# Shaping a nanobody against ribosomal protein uL13

An arginine stands out on the surface of uL13, an archaeal protein of the large ribosomal subunit: in the starting model, it met both an acidic side chain and an aromatic ring from a nanobody. All structures and binding effects here were computed, and none should be read as an experimental finding.

Target sequence: MTVIDGTDLVLGRMSSHIAKRLLNGEKIDLVNAERVVIIGREESATQKFRKRIELAQKGNPEKGPKYPRMPDKIVKLSIRGMLPFKKSRGRKAFENLKTHIGVPKELEKENMETVEEAKKDLERQYIRMAKLSRQLGARWH

Starting nanobody: EVQLVESGGGLVQAGGSLRLSCVASGIDLDDFNFAWYRQPPGNERDWVATIAFDLGLYADSVKGRFTVSRDNAKNTLYLQMNSLEPEDTATYYCWDALFFIWGQGTLVTVSS

The two are predicted to dock like this:
């Protein structure tokens, strides 16, 4: 079992790293999902997610699953998208993933990994998942 | 707005090669991950390959024959298809793994 700290990790790069390890059979807990970042301008990123949520509200099942607003669910969906989910190995890999807002009590004493190759570039604009999710209407403790 | 536009499809003889392109707009490729799917005539869409930041994943039916790549400067994804077989005949779609958005598709026909 591996605990990865999502703080300052870029969503897409972090998701690909995690997906690879899940496909190799690892069990992974991603913590601090609300501290994951998306590269880009804040308003542009928020608008893209709003547009995607509106699509799901119109009830077209061929357009994919209902899109989440919570930080841990968005991160989990991003990782799911990289797995061959219709295949047995993709489903089994996804079952080994847990994502969390903050750090659950039962994981507080675990050693936490980071993913250096997924760390945000200091010079690029970004939005944190927490801020994005709040702008989409999500609330949590 | 996020859009994906595929191109490069066509008619090719068995054993031949094609290179498909998918141009993304409204999204930066650097930090997003994508997949190629195909839909044979009269069948469901089937996963072909996933292109992640530093990794390509392939369906068993295309492994060793197909290669994915990206050119982030051109916001373009590629699917190189070699040793094509008639069973590869399908409409090929690129697909965004974060937003679950499809392109319009490009038809590949492989004749015997």
């Amino acid at each position: 079992m591996t605990v990865i700290d999502g703080t300052d990790l870029v969503l897409g790069r972090m998701s690909s790293h995690i997906a690879k390890r899940l496909l190799n059979g690892e069990k992974i807990d991603l913590v601090n999902a609300e501290r994951v970042v998306i590269i880009g301008r804040e308003e542009s990123a928020t608008q893209k997610f709003r547009k995607r949520i509106e699509l799901a509200q119109k009830g077209n099942p061929e357009k994919g699953p209902k899109y989440p607003r919570m930080p841990d669910k968005i991160v989990k969906l991003s990782i799911r998208g990289m797995l061959p989910f219709k295949k047995s190995r993709g489903r089994k890999a996804f079952e080994n993933l847990k994502t969390h807002i903050g750090v659950p009590k039962e994981l507080e004493k675990e050693n936490m990994e980071t993913v250096e190759e997924a760390k945000k570039d200091l010079e690029r604009q970004y939005i944190r998942m927490a801020k994005l999710s709040r702008q989409l209407g999500a609330r949590w403790h | 707005e996020v859009q994906l536009v595929e191109s490069g499809g066509g008619l090719v003889q068995a054993g031949g090669s094609l290179r498909l392109s998918c141009v993304a707009s409204g999204i930066d490729l650097d930090d997003f991950n994508f997949a190629w799917y195909r839909q044979p005539p009269g069948n469901e869409r089937d996963w072909v390959a996933t292109i992640a930041f530093d990794l390509g994943l392939y369906a068993d039916s295309v492994k060793g024959r197909f290669t994915v790549s990206r050119d982030n400067a051109k916001n373009t994804l590629y699917l190189q298809m070699n040793s094509l077989e008639p069973e590869d005949t399908a409409t090929y779609y690129c697909w965004d793994a974060l937003f679950f958005i499809w392109g319009q598709g490009t038809l590949v026909t492989v004749s015997s």

Numbering runs sequentially along each chain, without an antibody scheme. That arginine, target R13, faced the binder's CDR1 and CDR2 loops, while CDR3 lay against target F49, R52 and G81. Each step was compared with the working design, the best so far.

## 1. Position 97

The first substitution was A to S at position 97 in CDR3, where alanine packed against target G81. The variant looked like a far worse binder in the prediction and was dropped. No reliable bound arrangement emerged. A hydroxyl may have been costly to bury in this close contact.

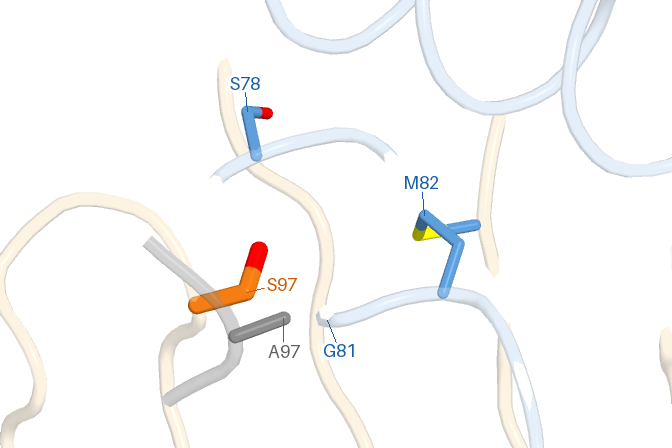
A to S at position 97 near target S78, G81 and M82, with the old side chain gray, the new one orange and target residues blue. Only one of the repeated predictions is pictured each time, with dashes for its possible hydrogen bonds; the text goes by what most predictions agree on, which may be fewer bonds.

## 2. Position 58

CDR2 received Y to L at position 58, where tyrosine grazed target R89. In a word, the predicted effect was neutral, and tyrosine stayed. Leucine made no lasting target contact and, despite small shifts elsewhere, the ring appeared to contribute little.

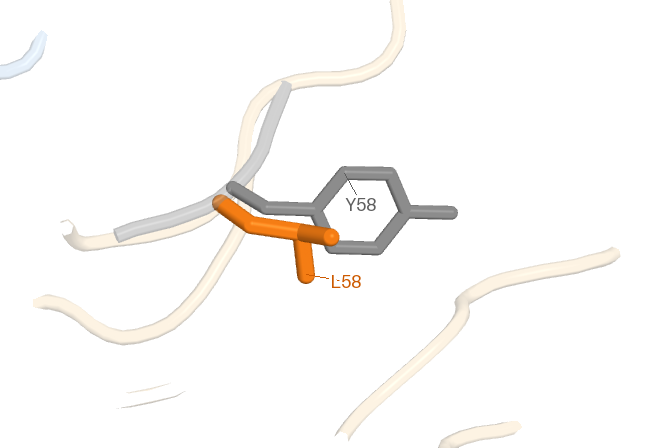
Y to L at position 58, with no target residue close enough to draw.

## 3. Positions 28 and 57

This step paired D to R at position 28, which brushed target R124, with L to A at position 57, which rested on target L23. With these introduced, binding was predicted to weaken sharply, and both were discarded. The complex could not be modelled with confidence. Repulsion between arginines or lost hydrophobic contact could have been responsible.

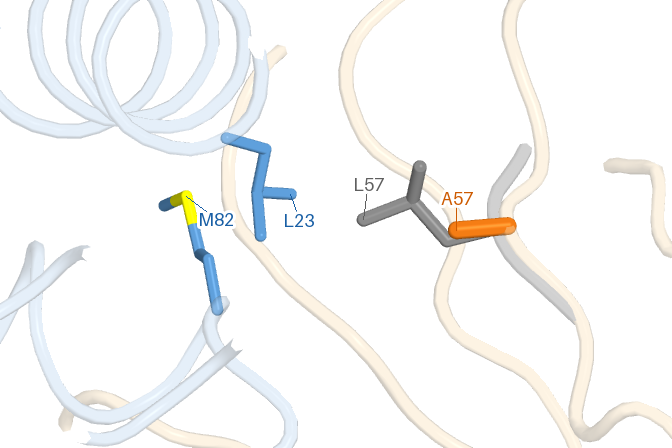
L to A at position 57 near target L23 and M82, with the variant laid onto the earlier design's pose.

## 4. Positions 53 and 57

CDR2 took F to L at position 53 and L to I at position 57, where the old residues lay against target R13 and L23, respectively. The variant looked far worse in the model and was set aside. Its placement was uncertain. Flat rings stack well on arginine, and isoleucine branches differently from leucine, so either substitution might have spoiled the fit.

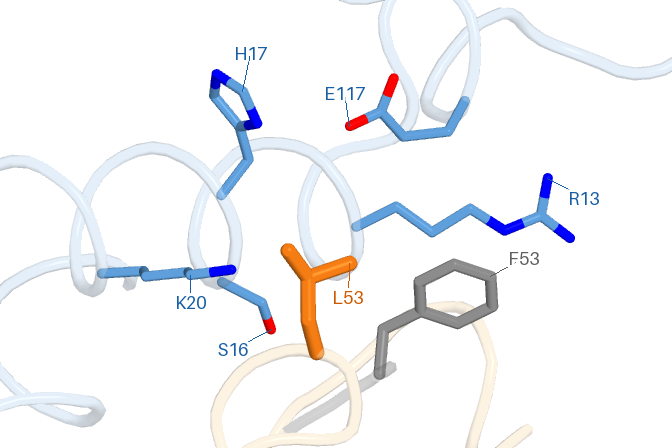
F to L at position 53 near target R13, S16, H17, K20 and E117.

## 5. Positions 31 and 55

Next came D to P at position 31 and L to D at position 55. Binder D31 had touched target V10 and I39 and formed salt bridges with R13 and R124, while binder L55 leaned on target K20. The one-word prediction was worse, so neither was kept.

P31 still touched target I39 and formed a backbone hydrogen bond with G12, but lost the salt bridges. Binder D55 paired with target K20 and binder D30 with R13, apparently without making up for the losses.

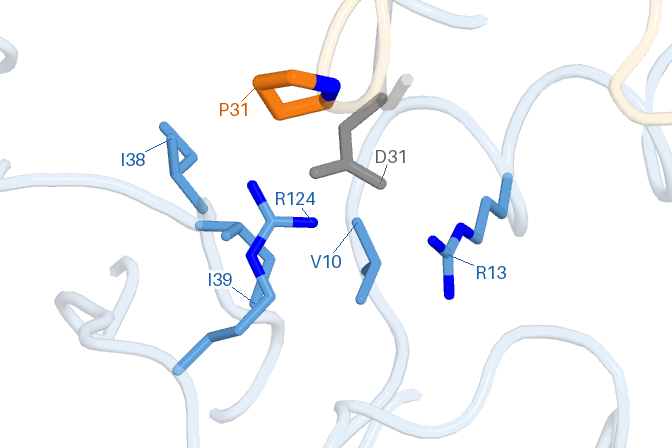
D to P at position 31 near target V10, R13, I38, I39 and R124.

## 6. Position 100

CDR3 received F to Q at position 100, where the ring contacted target P65, L77 and G81. With this substitution, binding was predicted to improve, and the variant became the working design. Glutamine retained only the L77 contact, so the contacts did not explain the gain. A flexible polar side chain may have suited a spot near target R52.

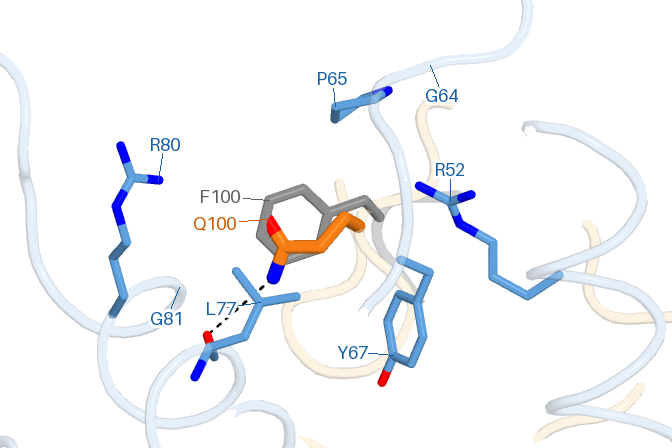
F to Q at position 100 among target R52, G64, P65, Y67, L77, R80 and G81.

## 7. Position 33

The substitution was N to Y at position 33 in CDR1. Asparagine had hydrogen-bonded to the backbone of target G12 and packed against M82. The variant looked like a much poorer binder in the prediction and was dropped. No trustworthy complex was found. Tyrosine was probably too bulky for a place where a short amide reached the backbone.

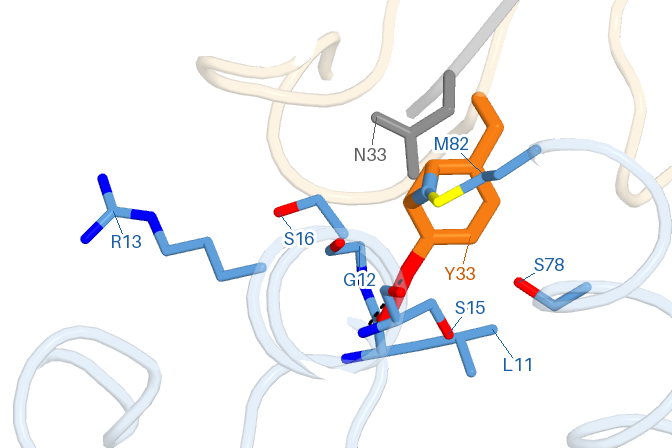
N to Y at position 33 among target L11, G12, R13, S15, S16, S78 and M82.

## 8. Positions 31 and 99

This step combined D to N at position 31, the partner of target R13 and R124, with F to I at position 99, which lay against target K48, F49 and R52. Summed up briefly, the prediction was far worse, and both were discarded.

N31 hydrogen-bonded to the target backbone at G12 and I39 but made no salt bridges. I99 lost target F49, and binder W95 left G81. The missing charge, the missing ring or both could have mattered.

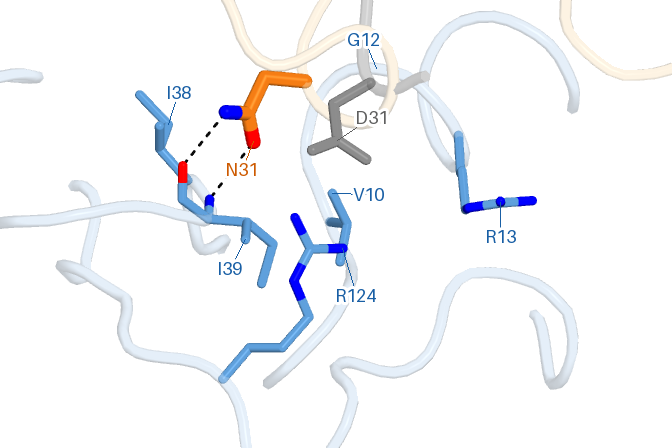
D to N at position 31 near target V10, G12, R13, I38, I39 and R124.

## 9. Positions 31 and 97

Here D to E at position 31, beside target R13 and R124, accompanied A to V at position 97, against target G81. With the pair introduced, modelled binding improved, and both entered the working design.

E31 preserved the salt bridges and also packed against R124. V97 reached target S78 and M82 as well as G81, and binder D30 paired with R124. Longer acidic reach and fuller nonpolar packing were plausible reasons, though their shares could not be separated.

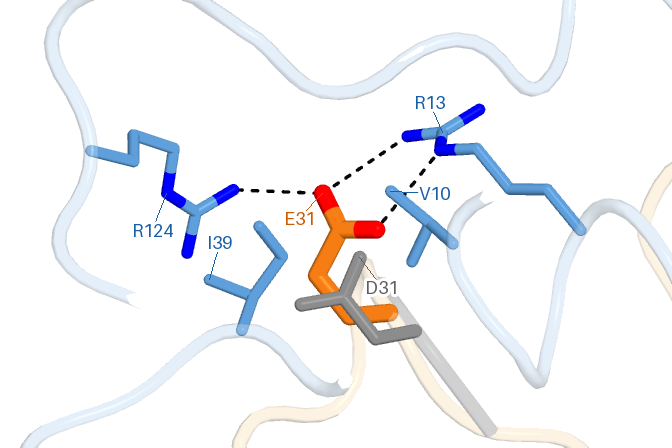
D to E at position 31 near target V10, R13, I39 and R124.

## 10. Position 99

CDR3 took F to D at position 99. Phenylalanine had packed against target K48 and F49, with a backbone hydrogen bond to R52. The variant looked far worse in the model, and phenylalanine stayed. No dependable binding geometry emerged. Despite the positive charges nearby, this spot seemed to need a ring against F49, consistent with step 8.

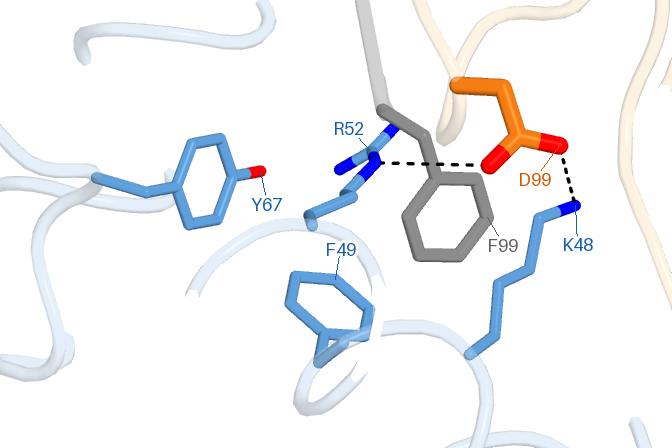
F to D at position 99 near target K48, F49, R52 and Y67.

## 11. Positions 97 and 100

The substitutions were V to I at position 97, which touched target S78, G81 and M82, and Q to D at position 100, which touched L77. The short verdict on predicted binding was far worse, and neither was retained.

I97 lost S78, and D100 exchanged L77 for target R52. Backbone hydrogen bonds from binder G26, L98 and F99 disappeared, suggesting that extra bulk, the new charge or both had displaced the loops.

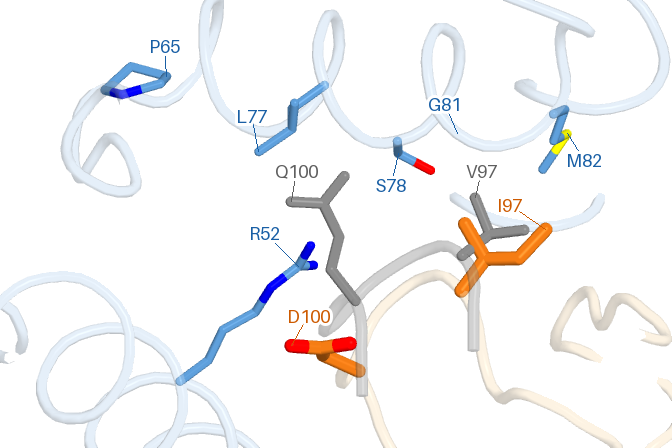
V to I at position 97 and Q to D at position 100 near target R52, P65, L77, S78, G81 and M82.

## 12. Position 52

CDR2 received A to G at position 52, by then only grazing target S16 and M82. With glycine introduced, binding was expected to improve, and it joined the working design.

Its own contacts stayed faint, but binder D46 paired with target K87, and binder D54 and Y58 gained backbone hydrogen bonds with K20 and R89. Binder F32 eased away from target I38. Removing the methyl group may have let CDR2 settle more comfortably.

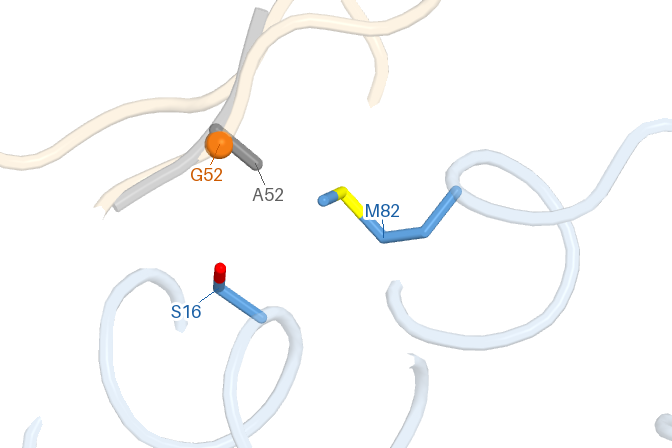
A to G at position 52 near target S16 and M82.

## 13. Positions 29 and 32

CDR1 took L to I at position 29, which had no persistent target contact, and F to Y at position 32, which brushed target I38. The variant looked like a better binder in the prediction and became the working design.

I29 remained out of contact, and Y32 only skimmed I38 and I39. Binder E31 now packed against target R13, while binder T50 and Q100 hydrogen-bonded to the M82 backbone and to R52, respectively. The benefit was probably indirect and could not be assigned to either substitution.

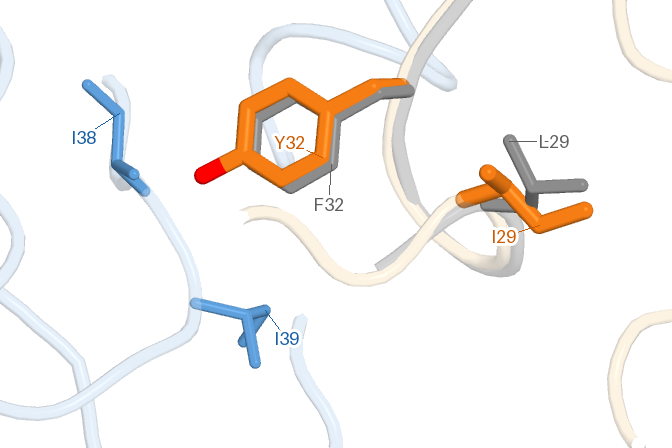
F to Y at position 32 and L to I at position 29 near target I38 and I39.

## 14. Position 51

The substitution was I to L at position 51 in CDR2, in faint contact with target M82. In a word, the computed effect was neutral, and isoleucine stayed. Leucine had no stable target contact, and binder Q100 lost its hydrogen bond to R52. Position 51 seemed peripheral to the interface.

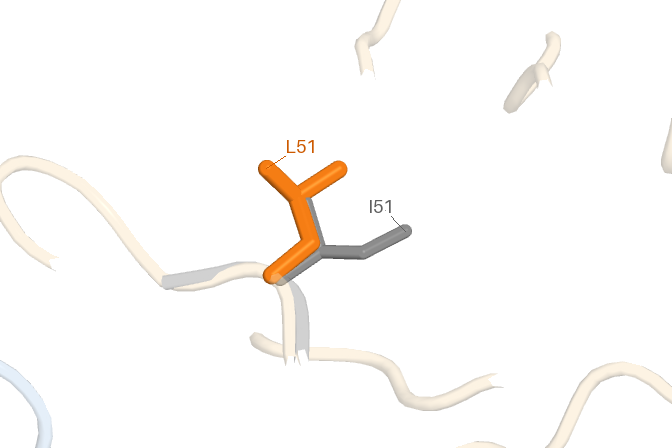
I to L at position 51, with no target residue near enough to show.

## 15. Positions 30 and 98

This step joined D to F at position 30 with L to F at position 98. D30 had a salt bridge with target R124 and a backbone hydrogen bond with R13. L98 packed against target L11 and F49, with a backbone hydrogen bond to Y67. With both introduced, binding was predicted to weaken, so they were dropped.

F98 added target I38 and I74, but F30 gave up the salt bridge, and binder E31 and Q100 lost their packing on R13 and L77. The lost charge or crowding by a ring may have outweighed the added contact.

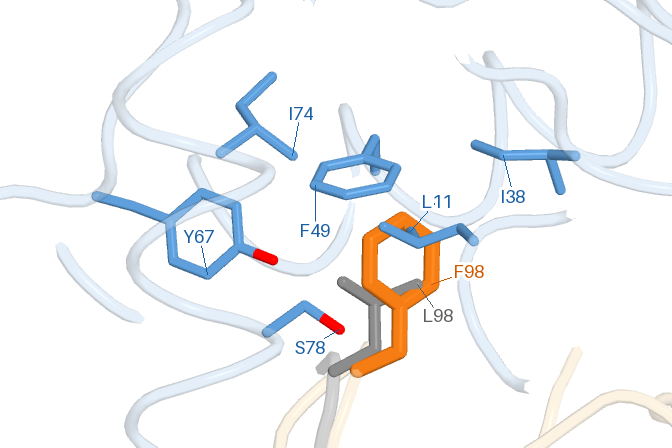
L to F at position 98 among target L11, I38, F49, Y67, I74 and S78.

## What the target favored

The best design came from step 13 and carried I29, E31, Y32, G52, V97 and Q100. It was predicted to bind far better than the start, with a confidently modelled interface.

Final nanobody: EVQLVESGGGLVQAGGSLRLSCVASGIDIDEYNFAWYRQPPGNERDWVATIGFDLGLYADSVKGRFTVSRDNAKNTLYLQMNSLEPEDTATYYCWDVLFQIWGQGTLVTVSS

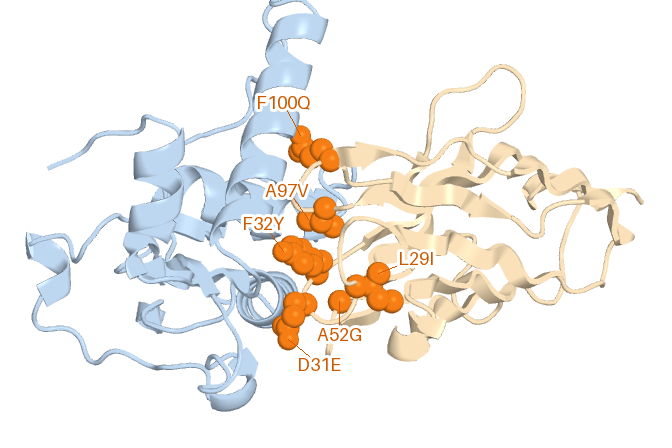
The final complex, with the target pale blue, the binder pale orange and side chains that differ from the start as orange spheres.

The predictions favored acidic residues at binder positions 30 and 31, facing target R13 and R124, and a compact amide at 33 against the G12 backbone. In CDR2, they favored glycine at 52, with F53 retained against target R13 and leucines at 55 and 57 against L23. In CDR3, they favored a small nonpolar residue at 97 over target G81 and M82, L98 and aromatic F99 against F49, and glutamine at 100 near L77 and R52. Several of these preferences rested on paired substitutions and remained tentative.

The predictions argued against serine at 97, a bulky ring at 33 and aspartate at 99, and less directly against removing negative charge from CDR1. Although the site was rich in arginine and lysine, no variant that traded a hydrophobic contact for an acid was predicted to bind better.